The target is the protein component of ribonuclease P from Alphaproteobacteria, part of the enzyme that trims precursor tRNA.

Target sequence: MKIIISLKKQHEFLRVKQQGKKLVTKSFIIQACPPLTEDVAVPRFGFIVTKKNGNAVCRNRIKRRFRALIQGYIKKDPHLPPLDYVIISRAGCIEEPFQDLAKMLEWAFKEYKTLFEKKLLKDDKDR

Its site spans helices, strands and loops, mixing lysine and arginine with nonpolar side chains. The binder is an antibody Fv.

Starting design: VH: EVQLQESGPSLVKPSQTLSLTCSVTGDGFSFYAASWIRKFPGNKLEYMGYILYDGSTYYHPSLKSRISITRDTSKNQYYLQLNSVTTEDTATYYCASGGTEVWGAGTTVTVSS VL: DIVLTQSPATLSVTPGDSVSLSCRASQSRKNDLHWYQQKSHESPRLLIKYANFRESGIPSRFSGSGSGTDFTLSINSVETEDFGMYFCQQDDLDILTFGGGTKLEIK

Predicted starting complex, target first:
Amino acid sequence: MKIIISLKKQHEFLRVKQQGKKLVTKSFIIQACPPLTEDVAVPRFGFIVTKKNGNAVCRNRIKRRFRALIQGYIKKDPHLPPLDYVIISRAGCIEEPFQDLAKMLEWAFKEYKTLFEKKLLKDDKDR
Amino acid sequence: EVQLQESGPSLVKPSQTLSLTCSVTGDGFSFYAASWIRKFPGNKLEYMGYILYDGSTYYHPSLKSRISITRDTSKNQYYLQLNSVTTEDTATYYCASGGTEVWGAGTTVTVSS
Amino acid sequence: DIVLTQSPATLSVTPGDSVSLSCRASQSRKNDLHWYQQKSHESPRLLIKYANFRESGIPSRFSGSGSGTDFTLSINSVETEDFGMYFCQQDDLDILTFGGGTKLEIK
């Protein structure tokens, strides 16, 4: 089983928010951009789950569900672009059925694959 | 490049329904949402709502009882309906993609007897 | 609801002047605050996103600063093409609102 590599530092999250291509679903927002280091060849993930989503138990459950969904997707399709991804939960995310979150995430990853293949994801030197 | 163009009547009578069309052309990759925004006389902007790739909608609470945003993906068109209009709904109406990343040129609608 | 209060409502300047436009949020936005320009007879254009990140193609004389509740758009050495309306916008996950705008006009 592949290990999910995490974004850890605040400046990494901010860079993805500022430079990343935003996609919006009913239950979450996702943003992604190419990593700063050219040698990185793996996708990395950050999660933002605010107190609007409930107490610590609810927020940890949301993160756990997203990690499981990502691992399931990568197992089925190992060609996920090596981008830095930030996933931001929206109101009602905790209540969304797991299978519906899976469909939303599948849509988003397919959009990023298209953008990556067409070289339409800009980094900070294009700004 | 995505391009958006609003169309519809320029004059609507009070109590009628305002119906506008947003036509989307160009390469629509990453086109995840269509939004409607209006600018009142006096230059105030109001975000009205959006429709997502899967048909899910959000409406500004002040408009929720009167607004409907729909789409026809086969025509690359998005629609705004605003029911029971008054003269206070006179504005320039814009559609936008990706939330507010790309805007149409806008269409001015006057609500008057 | 989050209210964005822009000041001043109108700012009259001579080309070459440097100016600052204020946006105050009724609740903390951290850095989730964006700036738009709308010139006469044009659609709004995004200038600055996330308080201080200049959008691609925007001249370097535009800069943004601030966090939390107080945000500033600065224009160093205003050019004649810069006259028009400026709006701040906040993007709470489910609710988007605009400020009332600042009109930048020639003195």
């Amino acid at each position: 089983m592949k290990i999910i590599i995490s974004l850890k530092k605040q400046h990494e999250f901010l860079r993805v928010k500022q430079q990343g291509k935003k996609l919006v679903t009913k239950s979450f927002i996702i943003q992604a951009c190419p990593p700063l280091t050219e040698d990185v060849a793996v996708p990395r993930f950050g999660f933002i789950v605010t107190k609007k989503n409930g107490n610590a138990v609810c927020r940890n459950r949301i993160k756990r569900r997203f990690r499981a969904l990502i691992q399931g997707y990568i197992k089925k399709d190992p060609h996920l672009p090596p981008l830095d991804y930030v996933i931001i939960s929206r109101a009602g995310c905790i209540e969304e059925p797991f299978q519906d979150l899976a469909k939303m995430l599948e849509w988003a990853f397919k959009e990023y694959k298209t953008l990556f293949e067409k070289k339409l994801l800009k980094d900070d030197k294009d700004r | 490049e995505v391009q958006l163009q609003e169309s519809g009547p320029s004059l609507v009578k009070p109590s009628q329904t305002l119906s506008l069309t947003c036509s989307v052309t160009g390469d629509g990759f990453s086109f995840y949402a269509a939004s409607w925004i209006r600018k009142f006389p006096g230059n105030k902007l109001e975000y009205m709502g959006y429709i997502l790739y899967d048909g899910s909608t959000y409406y500004h609470p002040s408009l929720k009882s009167r607004i409907s945003i729909t789409r026809d993906t086969s025509k690359n068109q998005y629609y705004l309906q605003l029911n029971s209009v008054t003269t206070e709904d006179t504005a320039t109406y814009y559609c936008a993609s990706g939330g507010t990343e790309v805007w149409g040129a806008g269409t001015t609608v006057t609500v008057s007897s | 609801d989050i209210v964005l209060t822009q000041s001043p409502a109108t700012l009259s300047v001579t080309p070459g002047d440097s100016v600052s436009l204020s946006c105050r949020a009724s609740q903390s936005r951290k850095n989730d605050l964006h700036w738009y320009q709308q010139k006469s007879h044009e659609s709004p254009r995004l200038l600055i996103k996330y308080a201080n990140f200049r959008e691609s193609g925007i001249p370097s004389r535009f800069s943004g600063s601030g966090s939390g509740t107080d945000f500033t758009l600065s224009i160093n050495s205003v050019e004649t093409e810069d006259f028009g309306m400026y709006f701040c916008q906040q993007d709470d996950l489910d609710i988007l609102t605009f400020g009332g705008g600042t009109k930048l006009e020639i003195k």

Binder residues are marked HC (heavy chain) or LC (light chain), and unmarked residues are the target's. Numbering is sequential along each chain. All structures and binding effects here are computed predictions, not laboratory measurements.

## LC 31

Q: LC Asn31 only grazes Leu14 and Lys17. What does LC p.Asn31Tyr do?

A: It makes a better predicted binder and becomes the current lead. The tyrosine rests against Leu14, probably covering this nonpolar side chain better than a small amide can.

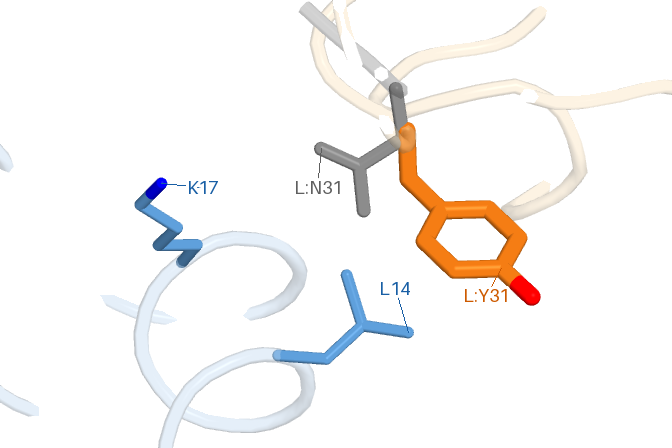
LC p.Asn31Tyr beside Leu14 and Lys17, with the old side chain gray, the new one orange and target residues blue. These views use one predicted model apiece and draw its polar contacts as dashes; the text follows the consensus of the predictions, so the two can differ.

## LC 52 and 53

Q: LC Asn52 hydrogen-bonds to Gln18, and LC Phe53 lies against Gln18, Gln19 and Arg127. How does LC p.Asn52Ser/p.Phe53Gly fare?

A: Predicted binding is about the same, so the lead stays. Serine keeps the hydrogen bond, while glycine gives up nearly all the packing. LC Lys49 settles against Gln18, perhaps compensating.

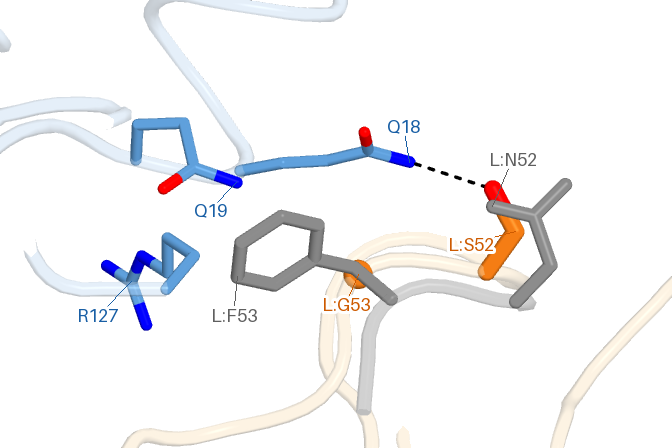
LC p.Asn52Ser/p.Phe53Gly near Gln18, Gln19 and Arg127.

## HC 99 and LC 96

Q: Neither HC Gly99 nor LC Leu96 steadily touches the target. What follows from HC p.Gly99Asp/LC p.Leu96Tyr?

A: This variant is a better predicted binder, and both substitutions carry forward. The tyrosine hydrogen-bonds to Lys22, which the aspartate just brushes. HC Tyr32 gains hydrogen bonds to the backbone of Lys22 and Val24. Polar partners plausibly suit the lysine, but neither substitution can be credited alone.

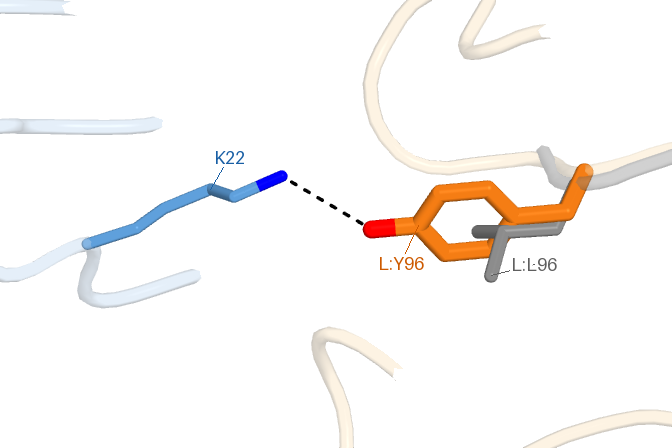
LC p.Leu96Tyr beside Lys22.

## HC 98 and LC 93

Q: HC Gly98 makes no steady contact, while LC Leu93 leans on Arg90 and hydrogen-bonds to it through its own backbone. What about HC p.Gly98Val/LC p.Leu93Pro?

A: The prediction hardly moves, and the lead stands. Valine meets Val24, and proline meets Ile88 while keeping the backbone bond. HC Tyr32 loses contacts with Lys22 and Val24, possibly cancelling the gains.

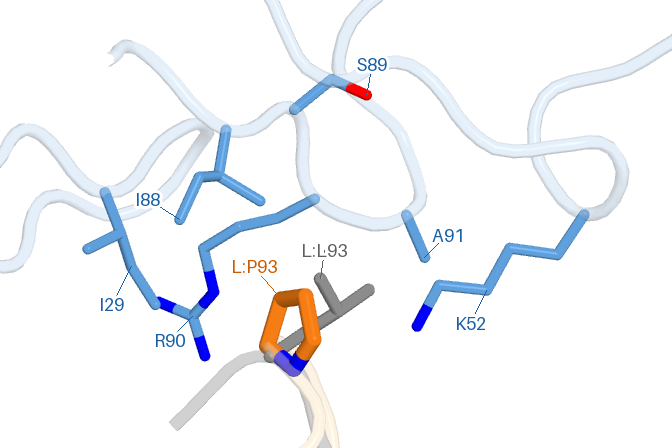
LC p.Leu93Pro near Ile88 and Arg90.

## HC 52 and LC 52

Q: HC Leu52 sits on Val24 and Thr25, and LC Asn52 bonds to Gln18. What comes of HC p.Leu52Met/LC p.Asn52Ser?

A: A far poorer predicted binder results, and it is dropped. Methionine extends to Lys26, serine scarcely reaches Gln18, and HC Tyr32 loses its bond to the Val24 backbone. Serine was tolerated in an earlier pairing, so suspicion falls on methionine, though it is not tested alone.

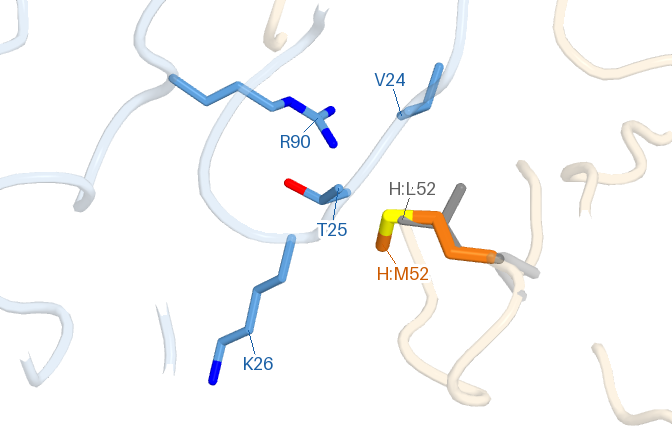
HC p.Leu52Met near Val24, Thr25 and Lys26.

## LC 53 and 95

Q: LC Phe53 covers Gln18 and Gln19, while LC Ile95 skims Arg90. Does LC p.Phe53Gly/p.Ile95Leu matter?

A: Predicted binding is essentially unchanged, as is the lead. Both new residues make only glancing contact, and LC Glu55 gains a salt bridge to Lys122. The phenyl ring again looks dispensable.

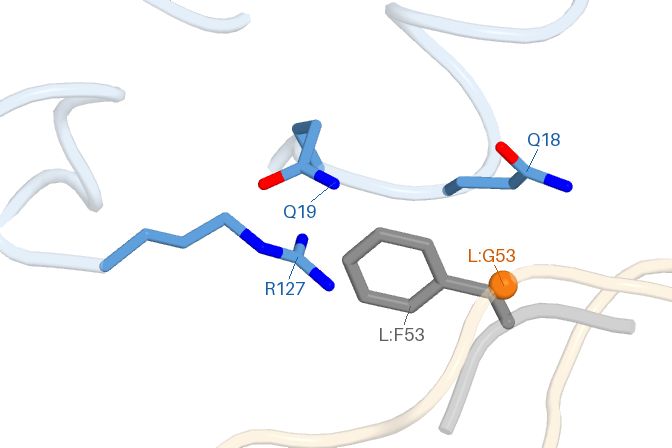
LC p.Phe53Gly near Gln18 and Gln19.

## HC 29

Q: HC Phe29 rests on Thr114. What does adding a hydroxyl with HC p.Phe29Tyr do?

A: The variant is a comparable predicted binder and is not kept. The ring lies against Lys118 instead, apparently an even trade.

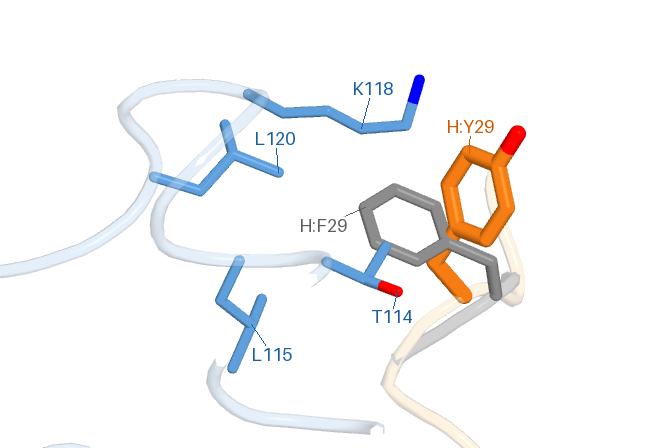
HC p.Phe29Tyr near Thr114 and Lys118.

## HC 52 and 53

Q: HC Leu52 touches Val24 and Thr25, and HC Tyr53 touches Thr25 and Trp107. How does HC p.Leu52Asn/p.Tyr53Trp compare?

A: It is a much poorer predicted binder and is set aside. Asparagine hydrogen-bonds to the Val24 backbone, and tryptophan meets Met104 and Trp107. Neither packs against Thr25, and HC Tyr32 stops packing against Val24. Lost cover over this patch may explain the drop, with either substitution possibly responsible.

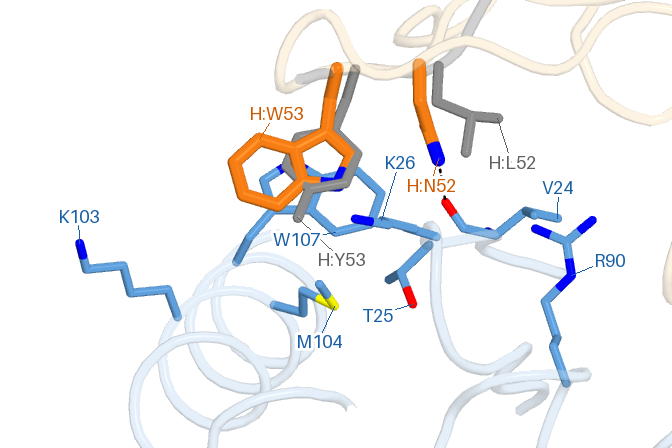
HC p.Leu52Asn/p.Tyr53Trp near Val24, Thr25, Met104 and Trp107.

## LC 50

Q: LC Tyr50 lies along Lys17 and Gln18, its backbone bonding to Gln18. What happens with LC p.Tyr50Leu?

A: Little changes in predicted binding, so the lead remains. Leucine packs against the same residues, although hydrogen bonds to Gln18 from here and from LC Asn52 disappear. Nonpolar bulk seems sufficient.

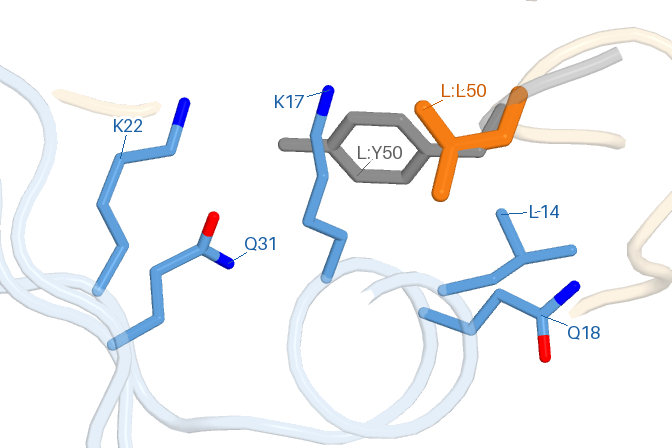
LC p.Tyr50Leu beside Lys17 and Gln18.

## HC 29 and 50

Q: HC Phe29 contacts Thr114, and HC Tyr50 hydrogen-bonds to Arg90. What is the effect of HC p.Phe29Tyr/p.Tyr50Phe?

A: The pair gives a poorer predicted binder and is discarded. HC Tyr29 meets Lys118 and Leu120, while HC Phe50 hardly reaches Arg90. LC Asp94 switches its salt bridge from Lys22 to Arg90. Since HC p.Phe29Tyr alone was neutral, the hydroxyl missing at HC 50 is the likely cause.

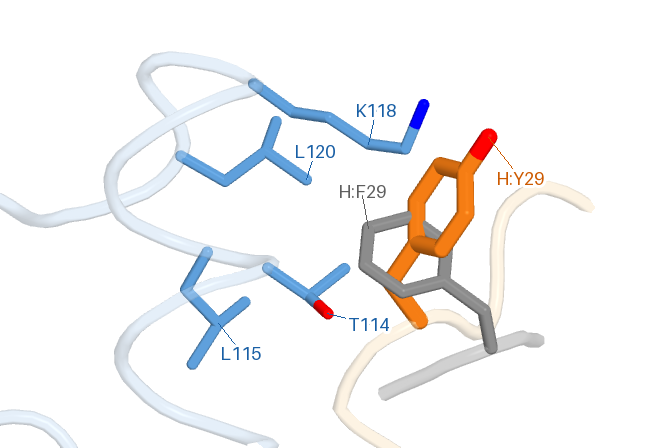
HC p.Phe29Tyr near Thr114, Lys118 and Leu120.

## LC 92

Q: LC Asp92 forms a salt bridge with Lys52. What does lengthening it with LC p.Asp92Glu do?

A: This is an equivalent predicted binder, leaving the lead in place. Glutamate keeps the bridge and adds packing against Lys52. The flexible lysine can presumably accommodate either acid.

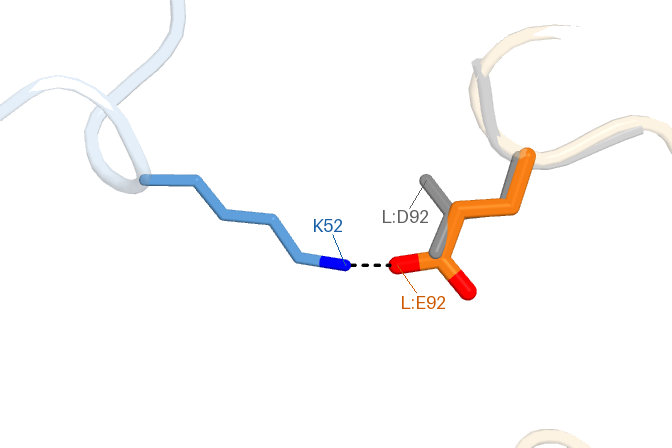
LC p.Asp92Glu beside Lys52.

## LC 91 and 94

Q: LC Asp91 and LC Asp94 both form salt bridges with Lys22, and the latter also touches Val24 and Ile29. Where does LC p.Asp91Ile/p.Asp94Tyr lead?

A: The variant is rejected as a far poorer predicted binder. Neither new residue holds a steady contact, and the antibody shifts on the target. The acids probably anchor it at Lys22, though their separate contributions are unknown.

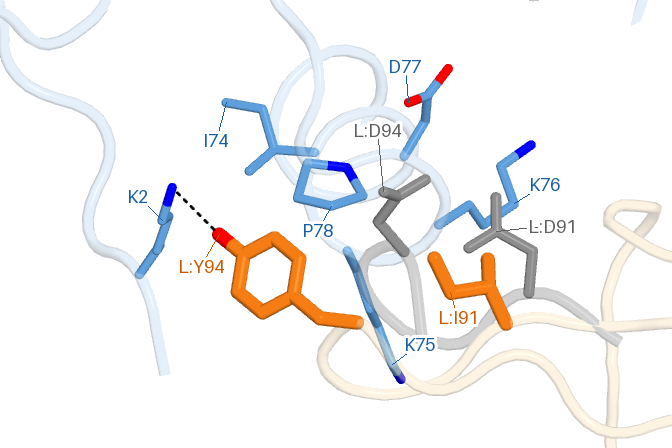
LC p.Asp91Ile/p.Asp94Tyr, with the old binder overlaid on the new pose, near Lys2 and Ile74 through Pro78.

## HC 53

Q: HC Tyr53 spans Thr25 and Trp107. How does HC p.Tyr53Met perform?

A: This substitution alone makes a much poorer predicted binder and is not retained. Methionine keeps Trp107 but misses Thr25, and HC Tyr32 loses its bond to the Val24 backbone. Tyrosine's shape seems to bridge a gap that neither methionine nor the earlier tryptophan spans.

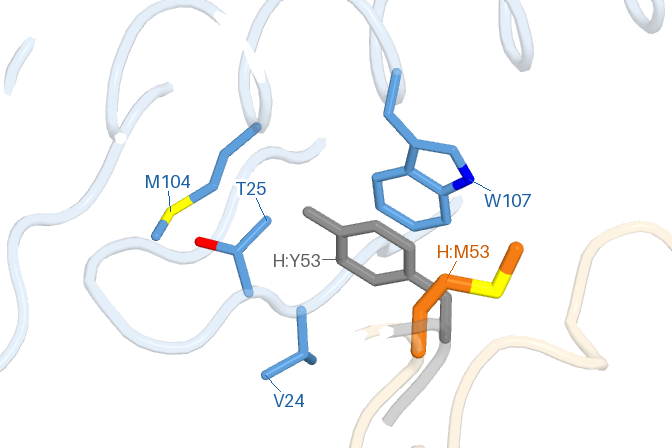
HC p.Tyr53Met near Thr25 and Trp107.

## HC 52

Q: HC Leu52 nestles against Val24 and Thr25. What does HC p.Leu52Tyr bring?

A: The result is a poorer predicted binder, so leucine stays. Tyrosine keeps those contacts, adds Lys26 and hydrogen-bonds to Arg90. However, HC Tyr50 loses its own bond to Arg90, and HC Tyr53 leaves Thr25. The larger ring may disturb its neighbours.

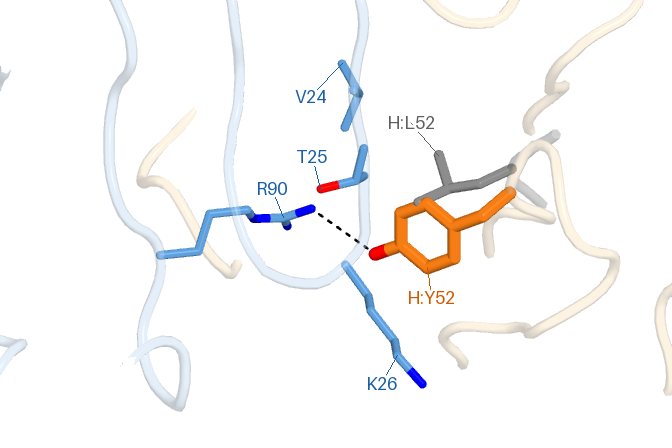
HC p.Leu52Tyr near Val24, Thr25, Lys26 and Arg90.

## LC 49 and 93

Q: LC Lys49, in the framework, hydrogen-bonds to the Gln18 backbone, and LC Leu93 packs against and bonds to Arg90. What becomes of LC p.Lys49Ser/p.Leu93Asp?

A: It is a far poorer predicted binder and goes no further. No reliable binding arrangement emerges, so contacts cannot explain the drop or say which substitution causes it.

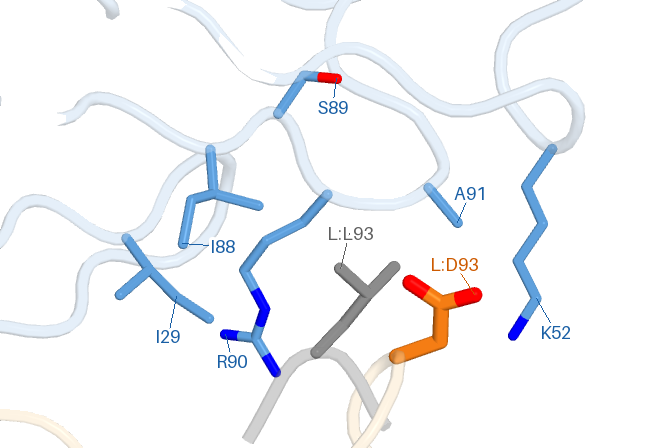
LC p.Leu93Asp near Ile88 and Arg90, with the variant overlaid on the earlier design's pose.

## LC 53

Q: LC Phe53 lies over Gln18 and Gln19. What does LC p.Phe53Ala change?

A: Predicted binding holds level, and the lead is unchanged. Alanine still touches Gln18. Together with the glycine variants, this suggests the ring contributes little.

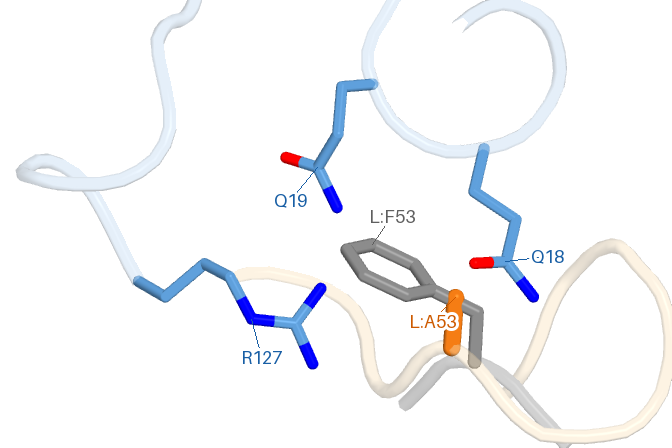
LC p.Phe53Ala near Gln18 and Gln19.

## The resulting design

The best design overall combines HC p.Gly99Asp with LC p.Asn31Tyr/p.Leu96Tyr. It is a far better predicted binder than the start, with a confidently modelled interface.

Final design: VH: EVQLQESGPSLVKPSQTLSLTCSVTGDGFSFYAASWIRKFPGNKLEYMGYILYDGSTYYHPSLKSRISITRDTSKNQYYLQLNSVTTEDTATYYCASGDTEVWGAGTTVTVSS VL: DIVLTQSPATLSVTPGDSVSLSCRASQSRKYDLHWYQQKSHESPRLLIKYANFRESGIPSRFSGSGSGTDFTLSINSVETEDFGMYFCQQDDLDIYTFGGGTKLEIK

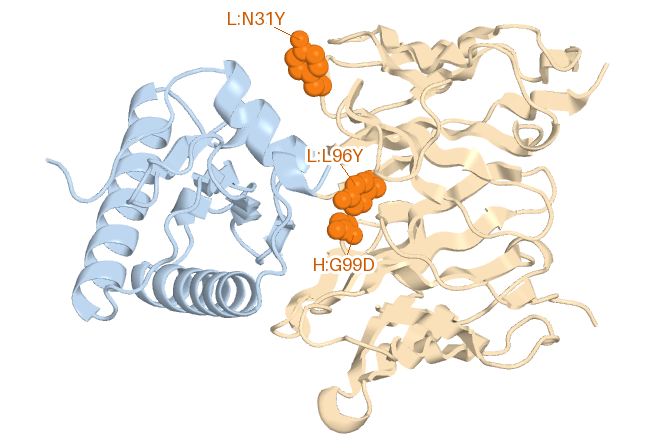
The final complex, with the target pale blue, the binder pale orange and side chains that differ from the start as orange spheres.

## What this target wants

The predictions favor acidic and polar partners around Lys22: aspartates at LC 91 and 94, plus LC Tyr96, introduced together with HC Asp99. Lys52 accepts either acid at LC 92, and Lys17 pairs with LC Asp32. Arg90 appears to want the hydroxyl of HC Tyr50, while Leu14 suits tyrosine at LC 31.

Across Val24, Thr25 and Trp107, they favor the close fit of HC Leu52 and HC Tyr53, beside HC Tyr32 and its bonds to the target backbone. There is more freedom at LC 53, which accepts small residues, LC 50, which accepts leucine, and HC 29, which accepts phenylalanine or tyrosine.

They argue against removing both acids facing Lys22, reshaping HC 52 or 53, or combining LC Ser49 with LC Asp93. Extra contacts are not expected to help when they come at the cost of established ones.